# Editing a nanobody against the sulfurtransferase TusA

The target is the sulfurtransferase TusA from Hyphomicrobiales: MSSHRLDLSGLKCPLPVLRTRKALKSMQPGDSIEVVCTDPLAAIDLPHLIGETGDRIEVVKRDMGGIIFLIEKLG

The starting nanobody, numbered sequentially along its chain, is: QWQLVESGGGLVQAGGSLRLSCTASGFTESPDLMGWYRQTAGNEREWVAFIWETGSTRYADSVKGRFTISRDNAKNTVYLQMNSLKPEDTAVYYCAAGSDDVDELSWGQGTPVTVSS

Folding the sequences together gives this model.
């Protein structure tokens, strides 16, 4: 199992979702990735993307400067 | 980068409809994501909608229920059906395309839409 980090700070819709999708393609089941975003639309777009891939997503931090997701690849 | 050509803009009365089209060319592979943005003078481009190659869609709250995005992957074409148009929908509408293996979006030249009261 591997842990990865993807810093998408400063990127705006749709770039955060495109980059996250790319990162997931190189991951194996059991791998996790921490994704850092500053675009408020990512709070909607990333859960929507991950809901369609069937992987696990959770918010691990949210503040005025951004949001951090933890995504675990399941399939 | 894809070359994007928009069409379908014009002048329409409030309550009316327009259908925008945008065709992507220049690569053999189709874009993973296509979308529409709009811009008024002096403002940043505003996201309107996007659609994945799988058909999955997302809309800005300001257009939900009025606009429908669709695509034809065989033609590399994205459409925006705009119904119940309002004067505040007046903008230049830009097509955008992207893939997860490129760093930047490709953009069209824009098609003006004017909604008169």
């Amino acid at each position: 199992m591997s842990s990865h980090r993807l810093d998408l700070s400063g990127l705006k819709c749709p770039l955060p979702v495109l980059r996250t999708r790319k990162a997931l393609k190189s991951m194996q089941p059991g791998d996790s990735i921490e994704v850092v975003c500053t675009d408020p639309l990512a709070a909607i777009d990333l859960p929507h993307l991950i809901g369609e891939t069937g992987d696990r997503i959770e918010v691990v931090k949210r503040d005025m400067g951004g949001i951090i997701f933890l995504i675990e690849k399941l399939g | 980068q894809w070359q994007l050509v928009e069409s379908g803009g014009g002048l329409v009365q409030a309550g009316g409809s327009l259908r925008l089209s945008c065709t992507a060319s220049g690569f053999t592979e189709s874009p993973d994501l296509m979308g529409w943005y709009r811009q008024t003078a002096g403002n940043e481009r505003e996201w309107v909608a996007f659609i994945w190659e799988t058909g999955s869609t997302r809309y800005a709250d300001s257009v939900k229920g009025r606009f429908t995005i669709s695509r034809d992957n065989a033609k590399n074409t994205v459409y925006l059906q705009m119904n119940s148009l309002k004067p505040e929908d007046t903008a230049v509408y830009y097509c955008a395309a992207g893939s997860d293996d490129v760093d930047e979006l490709s953009w069209g030249q824009g098609t003006p839409v004017t909604v008169s009261s």

Every structure and every effect on binding described here is predicted by computation, not measured.

1. The edit R58T, in the binder's CDR2, comes out level with the starting design in the prediction. Arg58 forms a salt bridge with target Asp45 and rests against target His48, whereas threonine keeps only the histidine contact. Elsewhere, binder Trp47 gains target Ile44 and binder Asp32 loses its salt bridge to target Arg21. The Arg58 charge pair appears dispensable here, and the starting design remains the incumbent.

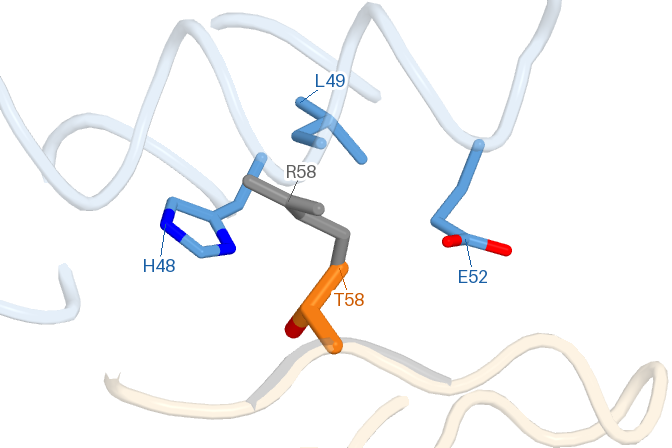
R58T near target His48, Leu49 and Glu52, with the old binder overlaid on the new pose, the old side chain gray, the new one orange and target residues blue. The close-ups each come from a single predicted structure, whose polar contacts are dashed; a bond that most other predictions lack is treated as absent in the text.

2. L105D, in CDR3, is computed to be unfavorable. Leu105 lies against target Pro14 and Leu15, while the aspartate design cannot be placed reliably on the target. A likely reason is that a carboxylate gives up water to approach this nonpolar patch and finds no partner there.

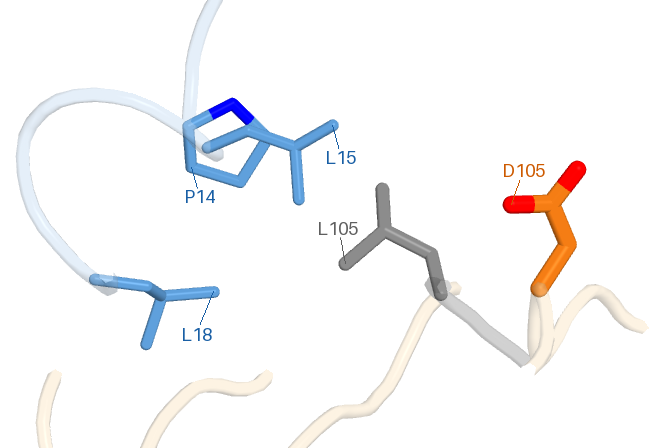
L105D overlaid on the earlier pose, beside target Pro14, Leu15 and Leu18.

3. The calculation disfavors S56D, in CDR2. Ser56 hydrogen-bonds to target Glu52, and no dependable pose emerges with aspartate. Replacing a hydroxyl donor with a negative charge next to a glutamate plausibly turns attraction into repulsion.

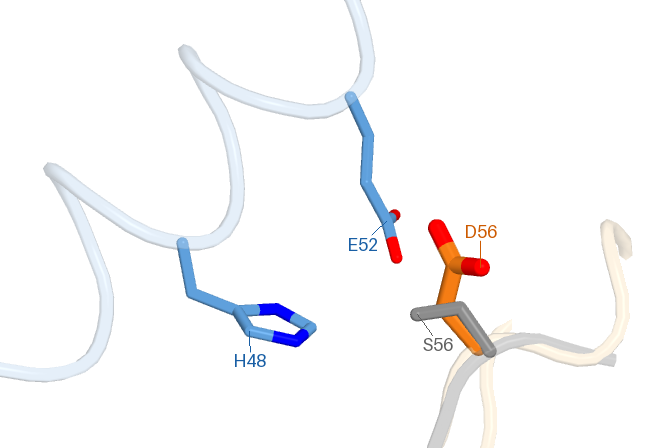
S56D overlaid on the earlier pose, with target His48 and Glu52.

4. L105M, in CDR3, makes no appreciable difference to the prediction and is not kept. Methionine holds leucine's contact with target Pro14 but lets go of Leu15. Taken with the aspartate result, this suggests that nonpolar character matters more here than exact shape.

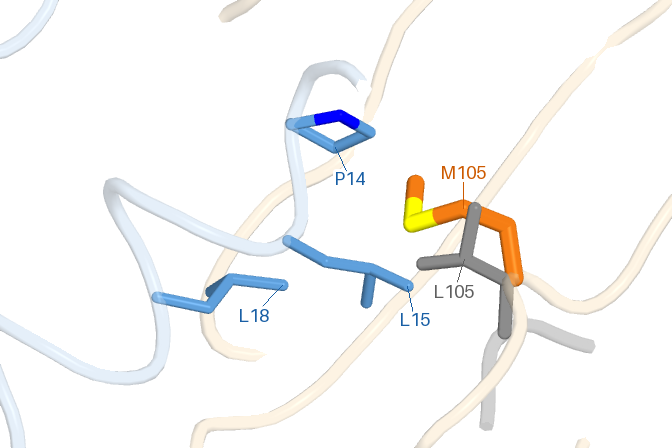
L105M beside target Pro14, Leu15 and Leu18.

5. Together, D32Y in CDR1, F50L and R58W in CDR2, and D100R in CDR3 come out behind in the prediction. In the incumbent, Asp32, Arg58 and Asp100 form salt bridges with target Arg21, Asp45 and Lys25, respectively, and binder Phe50 covers target Cys13, Pro14 and Asp45. The new design has no trustworthy pose, so its contacts are unknown, and it cannot tell us which edit is responsible.

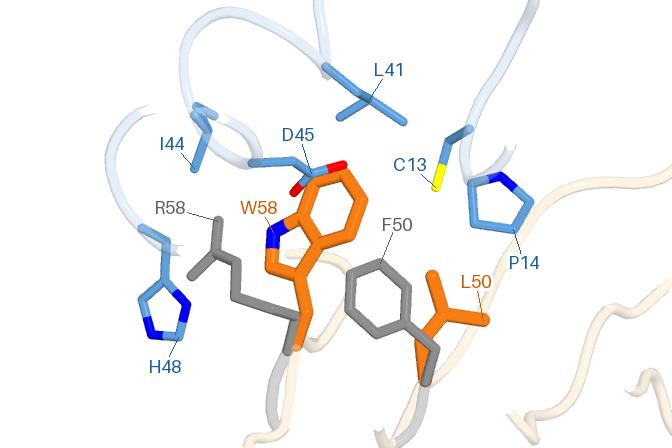
R58W and F50L overlaid on the earlier pose, near target Cys13, Pro14, Asp45 and His48.

6. On its own, D100R is disfavored by the calculation. Binder Asp100 sits against target Lys22 and Lys25 and pairs with the charge of Lys25. With arginine the pose becomes uncertain, probably because a positive side chain now faces a positive stretch of helix. This edit may therefore account for some of the previous design's loss.

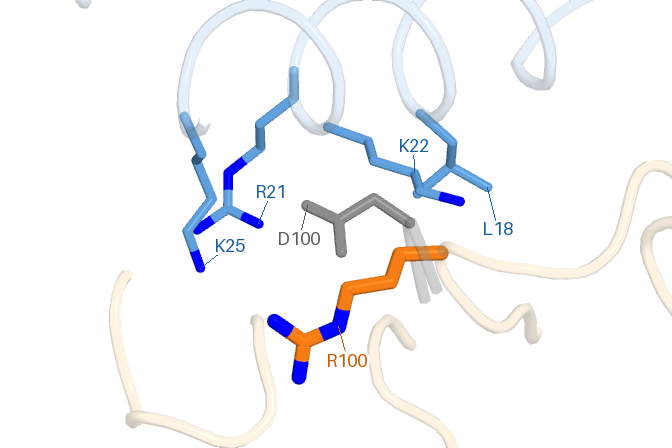
D100R with target Leu18, Arg21, Lys22 and Lys25.

7. D32W, in CDR1, is computed to be roughly neutral, so the incumbent stays. The salt bridge to target Arg21 gives way to tryptophan packing against Val17, Leu18 and Arg21, while binder Asp100 picks up a bridge to that arginine. Among other shifts, binder Leu33 and Trp52 lose target Leu18. The gains and losses seem to cancel.

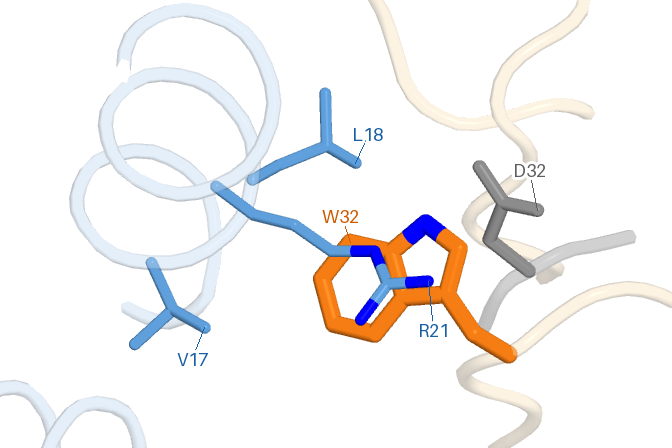
D32W beside target Val17, Leu18 and Arg21.

8. W52L, in CDR2, comes out ahead in the prediction and gives a new incumbent. Tryptophan presses against target Val17, Leu18 and Arg21, whereas leucine only grazes Val17, Arg21 and Leu49. Target Arg21 also trades its salt bridge with binder Asp32 for one with Asp100. Reduced contact does not itself explain a gain, but the smaller side chain may let its neighbors settle better against the helix.

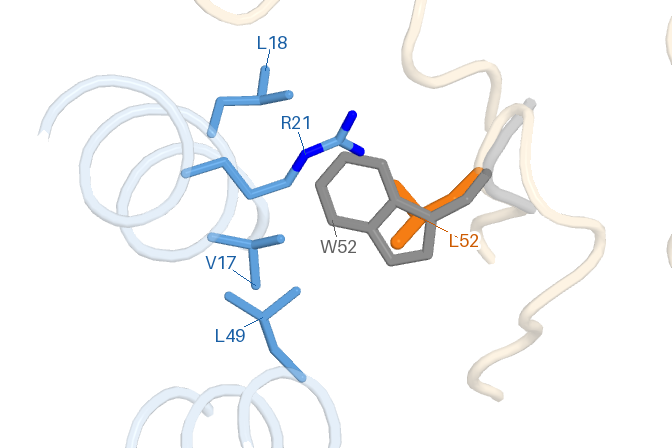
W52L among target Val17, Leu18, Arg21 and Leu49.

9. With E53D, in CDR2, the prediction is essentially unchanged. Glutamate and aspartate both form a salt bridge with target Arg21, so removing a methylene preserves the interaction without evident benefit. The incumbent keeps Glu53.

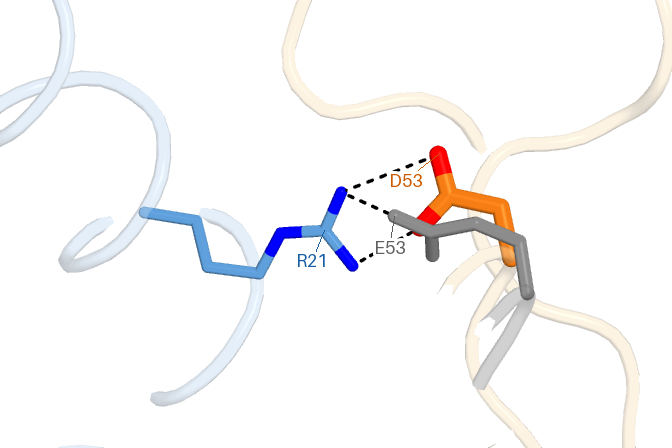
E53D and target Arg21.

10. F50W, in CDR2, is neither favored nor disfavored by the calculation. Phenylalanine touches target Cys13, Pro14 and Asp45, and tryptophan touches Pro14 and Val17. The larger ring appears to exchange one set of contacts for an equivalent one, and the incumbent stands.

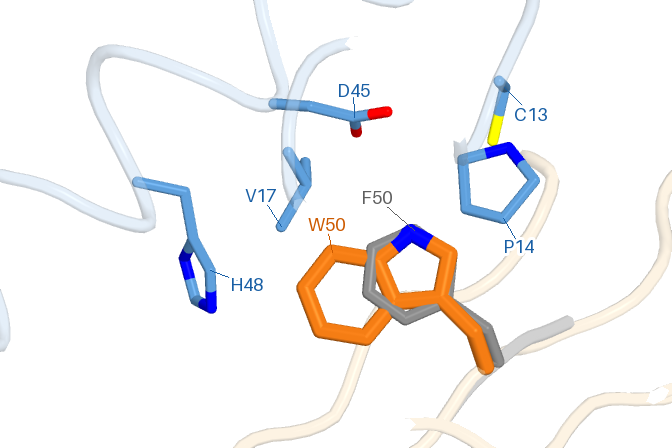
F50W with target Cys13, Pro14, Val17, Asp45 and His48.

11. The combination of F50W and T57S in CDR2 with D100E and V102L in CDR3 is computed to be favorable, and all four edits enter the incumbent. Binder Trp50 now spans target Pro14, Val17, Asp45 and His48 and hydrogen-bonds to Asp45, which a phenylalanine ring cannot do. Binder Ser57 makes a backbone hydrogen bond to target His48, which threonine only brushed. Binder Glu100 keeps the bridges to target Arg21 and Lys25 and also reaches Leu18, while binder Asp32 regains its bridge to Arg21. Neither residue at binder position 102 makes lasting contact. Because F50W alone was neutral, the gain seems to need at least one of the other edits, though none can be singled out.

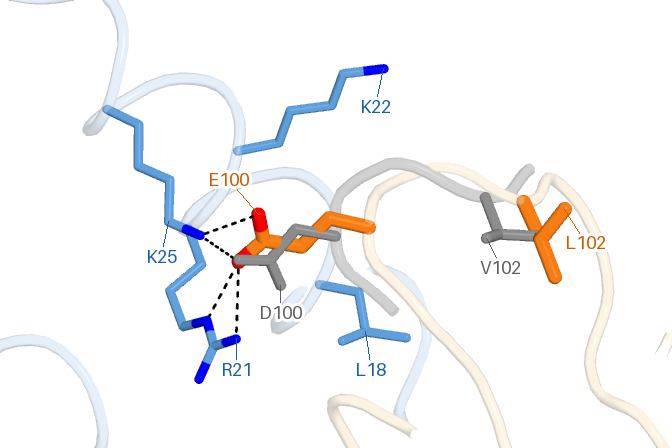
D100E and V102L, shown with target Leu18, Arg21, Lys22 and Lys25.

12. D103W, in CDR3, falls behind the incumbent in the prediction. Asp103 forms a salt bridge with target Arg19, whereas tryptophan leans on Arg19 and Leu11. The hydrogen bonds from binder Trp50 and Ser57 also disappear. The added bulk may shift the binder enough to disturb CDR2, besides costing a charge pair.

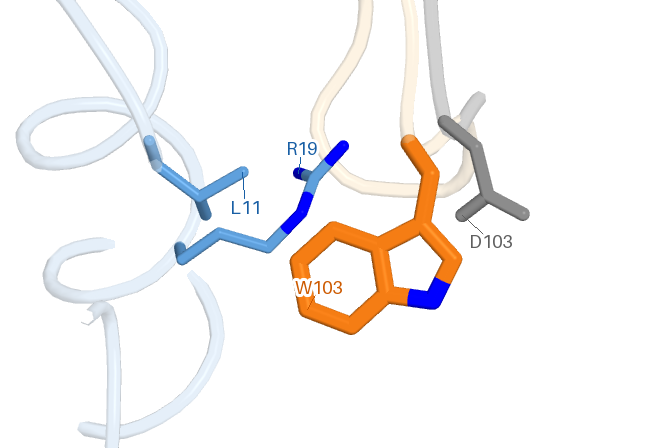
D103W beside target Leu11 and Arg19.

13. E53D, now made on the incumbent from design 11, is favored by the calculation and is carried forward. Either acid bridges to target Arg21, and the only other change is that binder Glu100 stops packing against target Lys25, so the contacts do not explain the gain. The same edit was neutral in design 9, showing that its predicted value depends on the surrounding sequence.

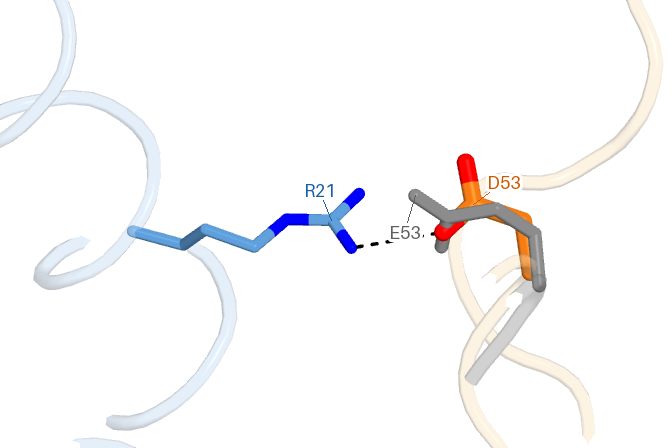
E53D next to target Arg21.

14. L52Y, in CDR2, is computed to be strongly unfavorable. Both side chains touch target Val17, but their neighbors change: binder Leu33 loses target Leu18, binder Trp47 loses target Cys13, and binder Trp50 swaps target Val17 for Cys13. Since leucine also outperformed tryptophan, a large aromatic ring here probably disrupts the packing around it.

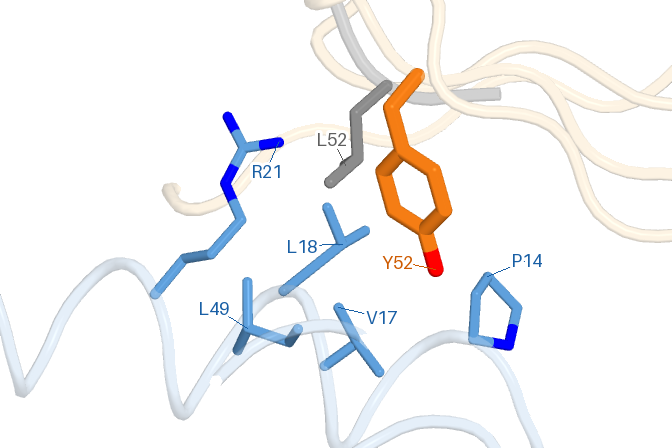
L52Y among target Pro14, Val17, Leu18, Arg21 and Leu49.

15. The calculation heavily disfavors W50T, in CDR2. Threonine retains only target Pro14, giving up Val17, His48 and both the packing and the hydrogen bond with Asp45. Binder Ser56 and Ser57 lose their hydrogen bonds to target His48, and binder Arg58 loses target Ile44. With phenylalanine and tryptophan comparable earlier, the likely requirement is a broad aromatic surface that also supports the rest of the loop.

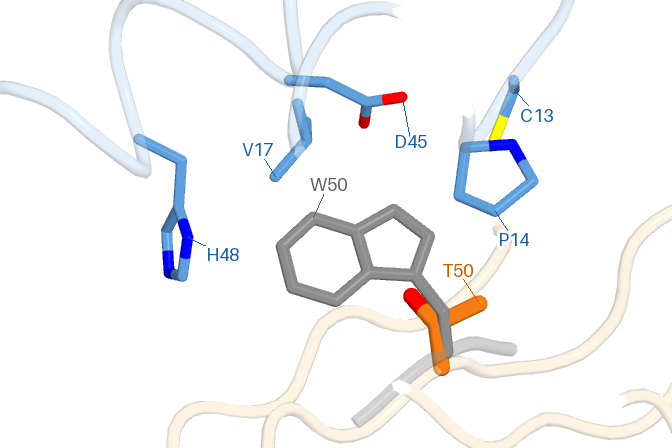
W50T with target Cys13, Pro14, Val17, Asp45 and His48.

16. A design carrying L33Y in CDR1, R58Q in CDR2, and E100L and L105M in CDR3 comes out far behind in the prediction. Tyr33 keeps target Pro14 and Leu18, and Met105 keeps target Pro14 but not Leu15. Gln58 cannot form the salt bridge to target Asp45, and Leu100 lies along the helix without the bridges to target Arg21 and Lys25. Binder Asp32 and Asp101 also lose their bridges to target Arg21 and Lys22. The broad loss of charge pairing is a plausible cause, but the edits' shares cannot be separated.

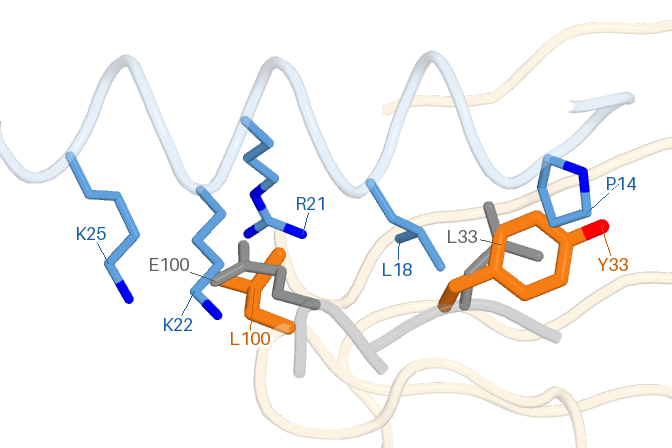
E100L and L33Y near target Pro14, Leu18, Arg21, Lys22 and Lys25.

17. Restoring four starting residues through W50F and L52W in CDR2 and E100D and L102V in CDR3 is strongly disfavored by the calculation. Phe50 lacks the hydrogen bond to target Asp45, Trp52 again spreads over target Val17, Leu18 and Arg21, Asp100 loses target Leu18 and Arg21, and Val102 only skims target Arg19. Binder Ser56 and Ser57 lose their hydrogen bonds to target His48. The result supports the incumbent's four residues as a group.

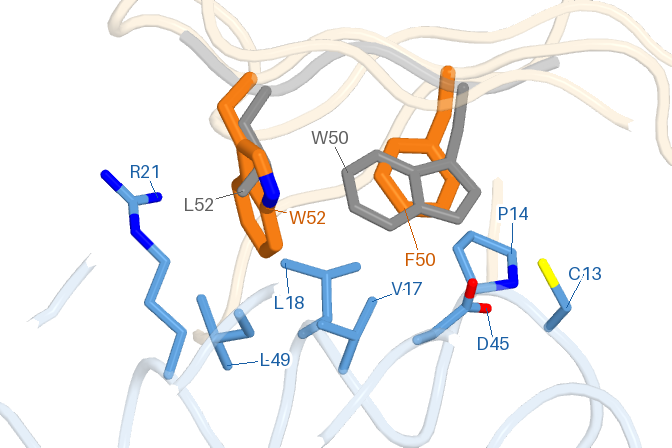
W50F and L52W with target Pro14, Val17, Leu18, Arg21 and Asp45.

The best design overall is design 13, which carries F50W, W52L, E53D, T57S, D100E and V102L. It comes out far ahead of the start in the prediction, and its interface is modelled with moderate confidence.

Its sequence is: QWQLVESGGGLVQAGGSLRLSCTASGFTESPDLMGWYRQTAGNEREWVAWILDTGSSRYADSVKGRFTISRDNAKNTVYLQMNSLKPEDTAVYYCAAGSEDLDELSWGQGTPVTVSS

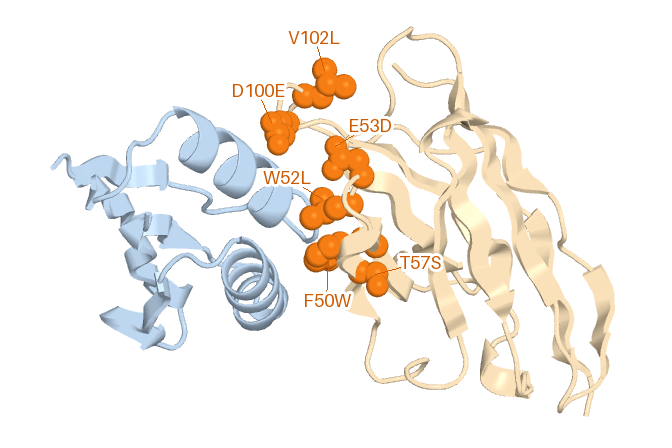
The whole final complex, with the target pale blue, the binder pale orange and side chains that differ from the start as orange spheres.

Against TusA, the predictions favor a fitted nonpolar center over target Cys13, Pro14, Leu15, Val17 and Leu18. On the binder, this means a large aromatic at position 50, leucine at 52 and a nonpolar side chain at 105. Binder Leu33, Tyr37 and Trp47 also meet this region, though none is edited alone. Nearby, binder Trp50 hydrogen-bonds to target Asp45, and binder Ser56 and Ser57 engage target His48, with Ser56 also reaching target Glu52.

Around that center, the predictions favor acids facing the target's basic helix: binder Asp53 and Asp32 toward Arg21, Glu100 toward Arg21 and Lys25, Asp101 toward Lys22, and Asp103 toward Arg19. Binder positions 32 and 58 each tolerate an uncharged replacement in the starting design. The predictions disfavor aspartate at 56 or 105, arginine at 100, tryptophan at 103, large aromatics at 52, and a side chain as small as threonine at 50.